Mutating a nanobody against a Gallaecimonas surface antigen domain

The surface this nanobody covers is mostly beta strand, with a loop and a little helix alongside. It offers valines and a leucine, mixed with polar and charged side chains. The target is a surface antigen domain-containing protein from Gallaecimonas, and the sequence used may be just one domain of it.

Target sequence: MQPKTMTPQNQAICAQSLALTKALQRLASQGVQILAAETGNTRPVITVLRPGKKLACEAVSVSCRANGRLTNKKVARYGGCLVQWQEERA

Starting nanobody, 118 residues: QVQLVQSGGGLVQAGGSLRLSCAASVRLSSFLFMGWYRQAPGKQRELVADISRNGGTGYADSGKGRFTISRDNAKNTVYLQMNRLKPEDTAVYYCHAVSLEDLSNAAWGQGTQVTVSS

Nothing here is measured in a lab: the structures are predicted, and each effect is judged by the model's score for the interface. Numbering runs sequentially along each chain, without an antibody scheme. Every mutation is in the binder, mostly in its second and third binding loops, CDR2 and CDR3. Each variant is built on the best design so far and compared with it.

1. Q: What happens with arginine 53 to isoleucine, asparagine 54 to histidine and serine 104 to aspartate together? In CDR2, Arg53 grazes the target's Ser61 and Asn54 rests on its Val60. Ser104, in CDR3, brushes target Glu38, Gly40 and Asn41. A: Predicted binding is weaker, and the starting design stays. The model cannot place this variant with confidence. An aspartate near Glu38 could be repelled, but any of the three mutations might be responsible.

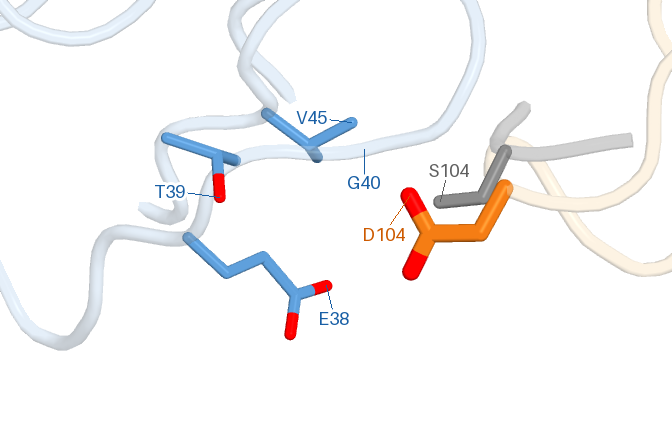
Serine 104 to aspartate beside target Glu38, Thr39, Gly40 and Val45, with the old side chain gray, the new one orange and target residues blue. Each close-up shows one of several predicted models, with close polar atoms joined by dashes; the text goes by what most predictions agree on, which may be fewer bonds.

2. Q: How does phenylalanine 33 to threonine fare? This CDR1 ring lies against the target's Arg77 and Leu82. A: The variant is a much poorer predicted binder, has no reliable pose and is dropped. Threonine is probably too short and polar to cover Leu82 as the ring does.

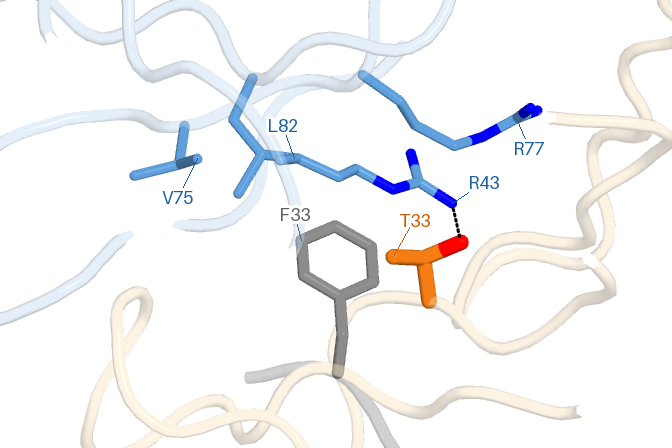
Phenylalanine 33 to threonine, with target Arg43, Val75, Arg77 and Leu82.

3. Q: What about serine 104 to alanine alone, removing a hydroxyl where CDR3 skims the target's Glu38, Gly40 and Asn41? A: Predicted binding is about the same, so the start is retained. Ala104 sits against Glu38 and forms a backbone-to-backbone hydrogen bond with Asn41, while the binder's Asn105 also bonds to the Asn41 backbone. The hydroxyl seems dispensable, though the added contacts bring no clear gain.

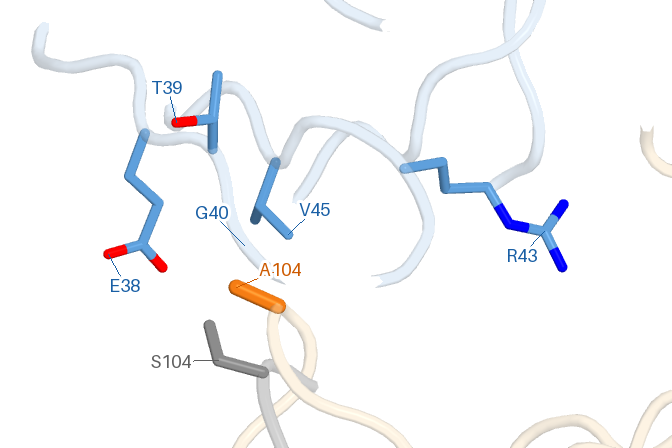
Serine 104 to alanine, with target Glu38, Thr39, Gly40, Arg43 and Val45.

4. Q: What does aspartate 50 to glutamine do? This CDR2 residue forms salt bridges with the target's Arg43 and Arg77. A: The variant is far inferior by the score and is discarded, with no dependable pose. Glutamine can still hydrogen bond, but it is longer and neutral, so the likely cost is losing a negative charge between two positive ones.

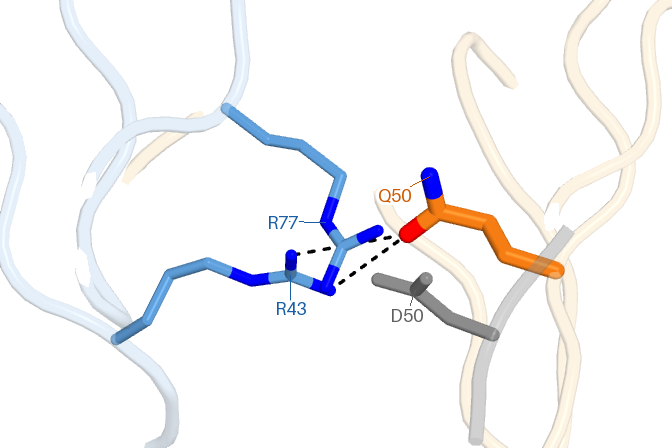
Aspartate 50 to glutamine, with target Arg43 and Arg77.

5. Q: Does leucine 100 to isoleucine matter, where CDR3 leans on the target's Val62? A: The two designs are roughly level by the score, and leucine stays. Ile100 also leans on Val62, suggesting that this hydrophobic contact tolerates a shift in branching.

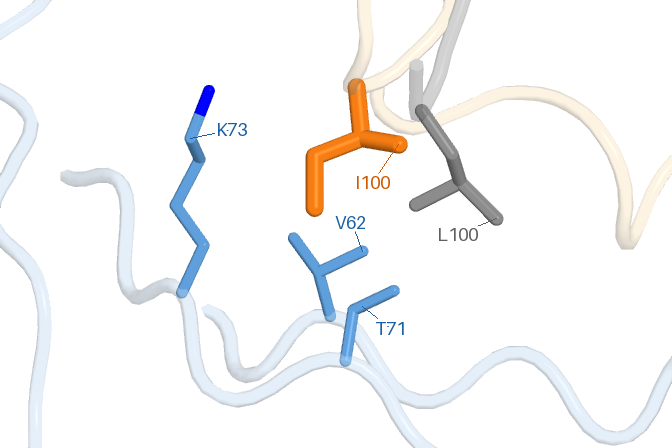
Leucine 100 to isoleucine near target Val62, Thr71 and Lys73, with the old binder laid onto the new pose.

6. Q: What comes of isoleucine 51 to tyrosine, at a CDR2 position that only grazes the target's Arg77? A: Predicted binding hardly moves, and the mutation is not kept. Tyr51 makes equally slight contact with Arg77, so the larger ring apparently finds nothing more to hold.

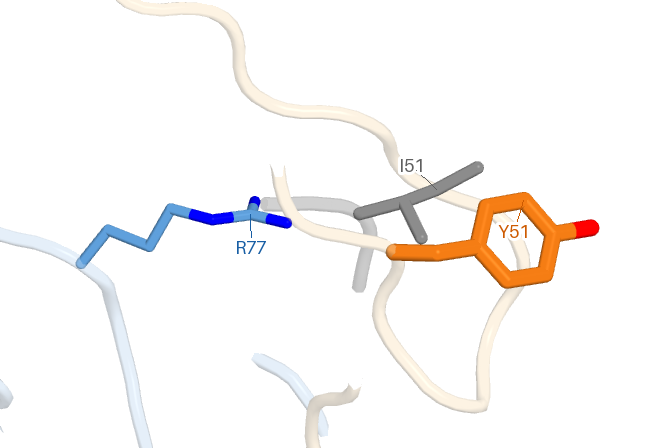
Isoleucine 51 to tyrosine, with target Arg77.

7. Q: And aspartate 50 to leucine, which puts a hydrocarbon of similar shape in place of the partner of target Arg43 and Arg77? A: Predicted binding is much weaker, the pose is uncertain, and aspartate stays. Polar glutamine and nonpolar leucine both lose heavily here, which points to the charge they both lack.

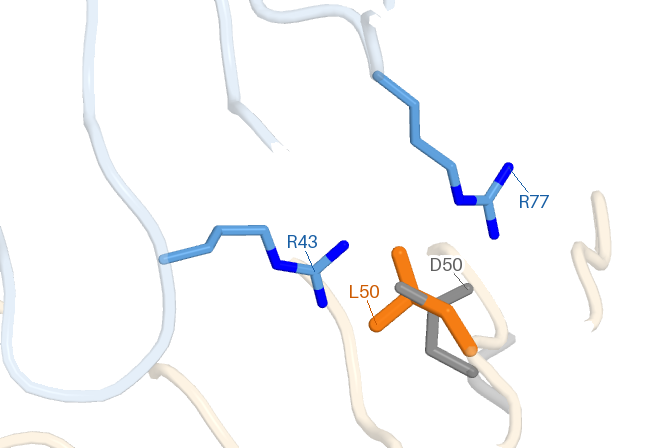
Aspartate 50 to leucine near target Arg43 and Arg77, with the variant laid onto the earlier design's pose.

8. Q: How do isoleucine 51 to glutamine, histidine 96 to tryptophan and leucine 103 to tyrosine work together? Ile51 lightly touches the target's Arg77. In CDR3, His96 brushes its Thr42 and Arg43, and Leu103 nestles against its Val45, Val75 and Gln84. A: This is a far poorer predicted binder, set aside without a trustworthy pose. Two larger rings may crowd the interface, but their effects cannot be separated from each other or from Gln51.

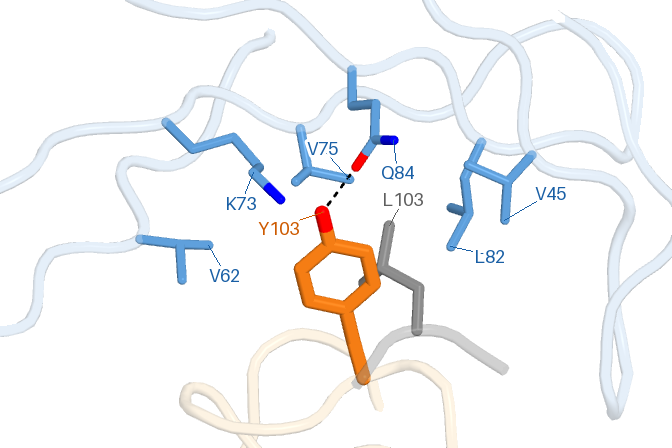
Leucine 103 to tyrosine, with target Val45, Val62, Lys73, Val75, Leu82 and Gln84.

9. Q: What is the effect of leucine 103 to glutamate alone, at the contact with target Val45, Val75 and Gln84? A: The variant is inferior by the score, so leucine remains. No pose is convincing, but a carboxylate against two valines would plausibly give up water without finding a charged partner.

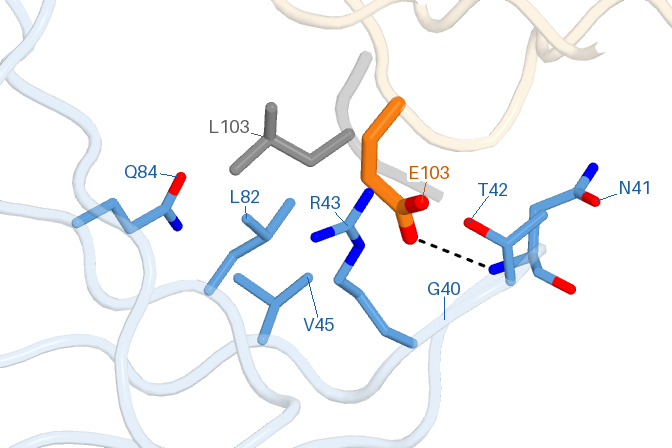
Leucine 103 to glutamate, with target Gly40, Asn41, Thr42, Arg43, Val45, Leu82 and Gln84.

10. Q: What follows from aspartate 50 to glycine, leucine 100 to tyrosine and serine 104 to glutamine? The old residues respectively pair with the target's Arg43 and Arg77, rest on its Val62, and skim its Glu38, Gly40 and Asn41. A: Predicted binding is far weaker, and the start is still the best design so far. The model settles on no firm pose. Losing Asp50 could be enough, judging by variants 4 and 7, so little can be said about the other two mutations.

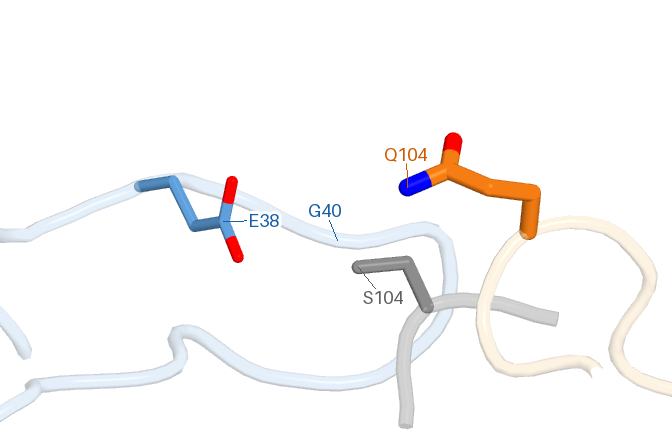
Serine 104 to glutamine near target Glu38 and Gly40, with the variant laid onto the earlier design's pose.

11. Q: How about phenylalanine 33 to leucine, arginine 53 to isoleucine and serine 104 to alanine? Phe33 covers the target's Arg77 and Leu82, Arg53 grazes its Ser61, and Ser104 brushes its Glu38, Gly40 and Asn41. A: Predicted binding is stronger, and all three carry forward. Leu33 keeps the Leu82 contact, and Ile53 just reaches target Val60. Ala104 rests on Glu38 and pairs its backbone with those of Asn41 and Thr42, while binder Asn105 bonds to the Asn41 backbone. Meanwhile, binder Leu32 leaves target Val62, and binder Asp102 nears the like-charged Glu38. Ala104 alone makes no clear difference, so the gain probably involves one or both of the others.

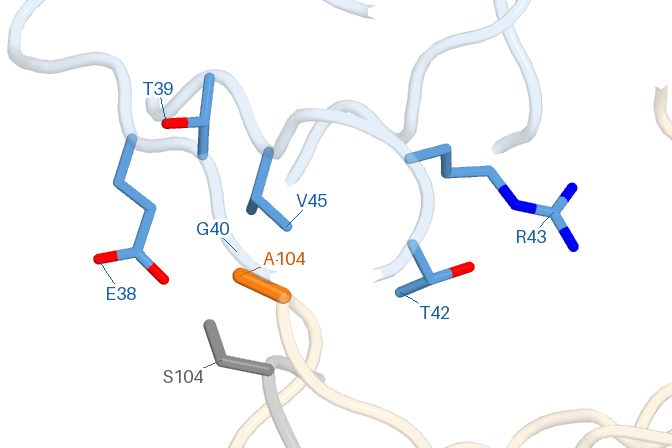
Serine 104 to alanine, with target Glu38, Thr39, Gly40, Thr42, Arg43 and Val45.

12. Q: What does glycine 58 to aspartate change, at a CDR2 position in faint contact with the target's Arg77? A: The variant is a comparable predicted binder, and glycine is retained. Asp58 lies against Arg77 without forming a salt bridge, which may be why the opposite charge adds so little.

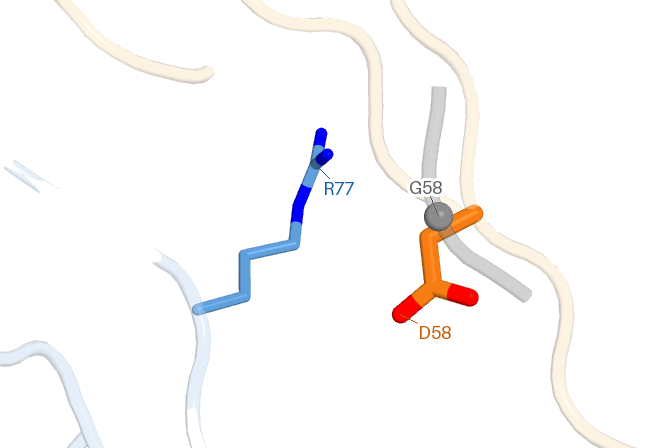
Glycine 58 to aspartate, with target Arg77.

13. Q: How does CDR3 take leucine 100 to proline, at its contact with the target's Val62? A: This variant is superior by the score and becomes the best design so far. Pro100 still rests on Val62, and its backbone hydrogen bonds to target Lys73. Binder His96 and Trp108 gain hydrogen bonds to target Arg43 and Asn41 respectively, and binder Asp102 is no longer close to Glu38. Since isoleucine changes little here, proline may help by restricting the loop to a shape that fits.

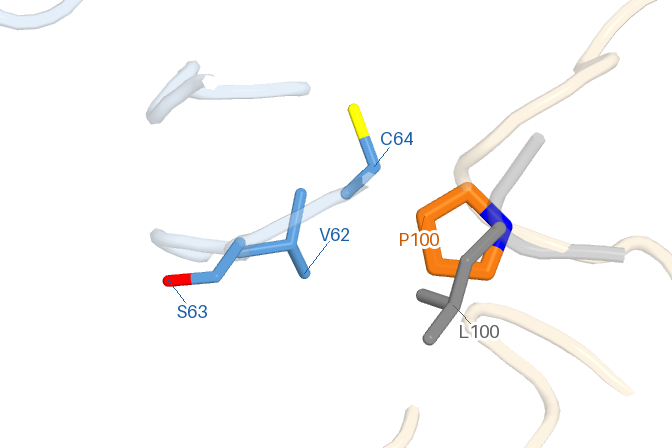
Leucine 100 to proline, with target Val62, Ser63 and Cys64.

14. Q: What happens with glycine 56 to asparagine, where the CDR2 backbone hydrogen bonds to the target's Arg77? A: Predicted binding is essentially unchanged, and glycine stays. Asn56 makes the same bond, as is reasonable for a contact that uses no side chain on the binder.

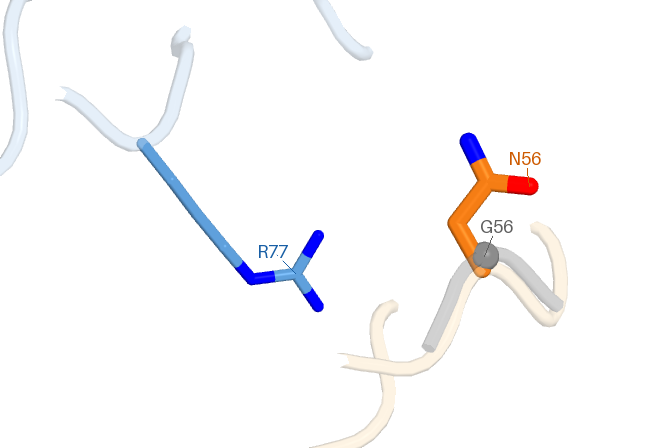
Glycine 56 to asparagine, with target Arg77.

15. Q: What about isoleucine 51 to glutamate, replacing a residue at the fringe of the target's Arg77 with an acid? A: The score is about even, so isoleucine remains. Glu51 hardly touches Arg77 either, and is presumably not positioned to pair with it.

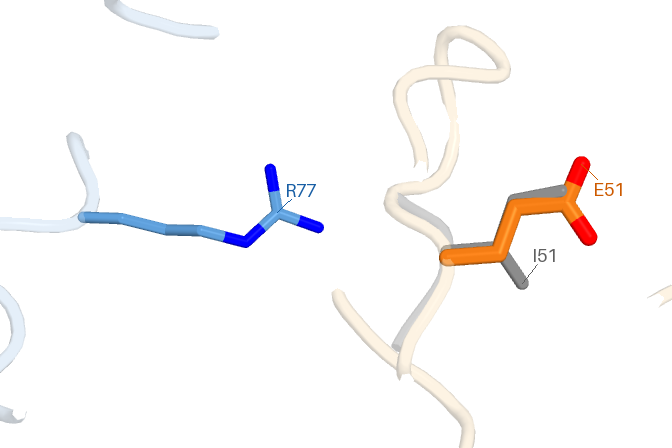
Isoleucine 51 to glutamate, with target Arg77.

16. Q: How does serine 52 to phenylalanine turn out? This small CDR2 residue only just reaches the target's Val60 and Arg77. A: The variant is a better predicted binder, and Phe52 is kept. The ring settles against both residues, likely filling space that serine leaves open, and aromatic faces suit both valine and arginine. The gain comes even though binder Leu32 loses contact with Val60 and binder His96 loses its bond to target Arg43.

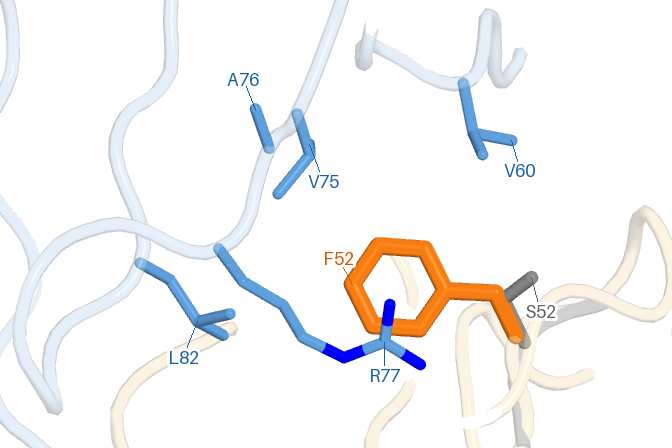
Serine 52 to phenylalanine, with target Val60, Val75, Ala76, Arg77 and Leu82.

17. Q: What does isoleucine 51 to tyrosine do now, with Phe52 next door and Ile51 still grazing the target's Arg77? A: Predicted binding is weaker, and the mutation is left out. Tyr51 remains marginal to Arg77. Binder His96 regains its bond to target Arg43, but binder Glu101 loses one to the backbone of target Arg65. The same mutation is neutral in variant 6, so its effect seems to depend on the surrounding design, and the local contacts do not explain why.

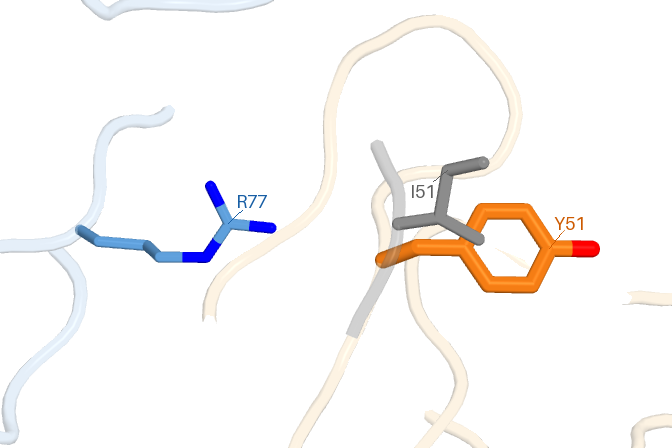
Isoleucine 51 to tyrosine, with target Arg77.

18. Q: What results from glycine 58 to arginine, leucine 103 to glycine and asparagine 105 to serine? Gly58 brushes the target's Arg77, Leu103 sits against its Val45, Val75 and Gln84, and Asn105 bonds to its Asn41 backbone. A: The variant is far inferior by the score and is not adopted. Arg58 bonds to the backbone of target Gly79 but brings its positive charge against Arg77. Gly103 and Ser105 make only glancing contacts. Binder Tyr37 and Ala104 lose their hydrogen bonds to target Thr42, and Glu101 loses its bond to target Arg65, although binder Leu33, Phe52 and Ile53 gain some packing. Repulsion, lost hydrophobic contact and lost hydrogen bonds could all contribute.

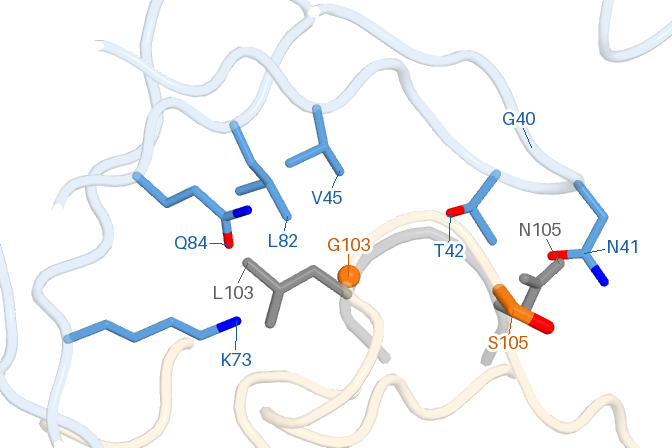
Leucine 103 to glycine and asparagine 105 to serine, with target Gly40, Asn41, Thr42, Val45, Lys73, Leu82 and Gln84.

The best design overall is variant 16, carrying Leu33, Phe52, Ile53, Pro100 and Ala104. It is a far better predicted binder than the start, though its modelled interface is only moderately confident.

Final sequence: QVQLVQSGGGLVQAGGSLRLSCAASVRLSSFLLMGWYRQAPGKQRELVADIFINGGTGYADSGKGRFTISRDNAKNTVYLQMNRLKPEDTAVYYCHAVSPEDLANAAWGQGTQVTVSS

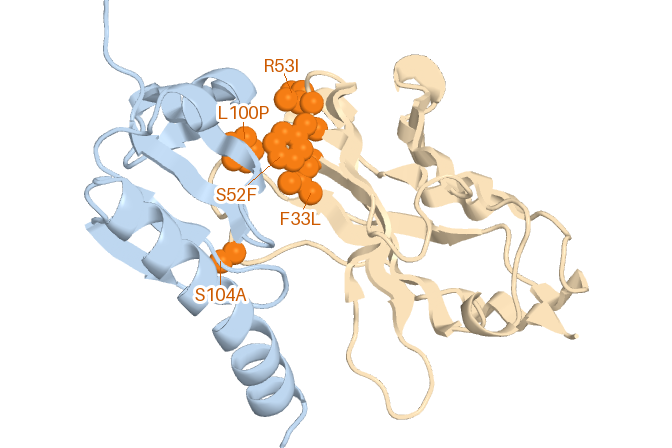
The whole final complex, with the target pale blue, the binder pale orange and the side chains that differ from the start as orange spheres.

Against this target, the predictions favor aspartate at binder position 50, bridging the target's Arg43 and Arg77. Acids at 51 or 58 add nothing clear. Around that charged center they favor hydrophobic cover: leucine or phenylalanine at 33 on target Leu82, phenylalanine at 52 on target Val60 and Arg77, and leucine at 103 against target Val45, Val75 and Gln84.

They also favor proline at 100, which in the final model lies on target Val62 and Cys64 and bonds through its backbone to Lys73. The target's Asn41 and Thr42 are held by hydrogen bonds from binder residues 104 to 106 and from framework Tyr37 and Trp108. A small side chain, alanine or serine, is accommodated at 104.

The changes to avoid, by these predictions, are removing the charge at 50, threonine at 33, glutamate at 103, and tyrosine at 51 in the final design. Tyrosine or glycine at 103 and arginine at 58 are suspect too, though they appear only alongside other mutations.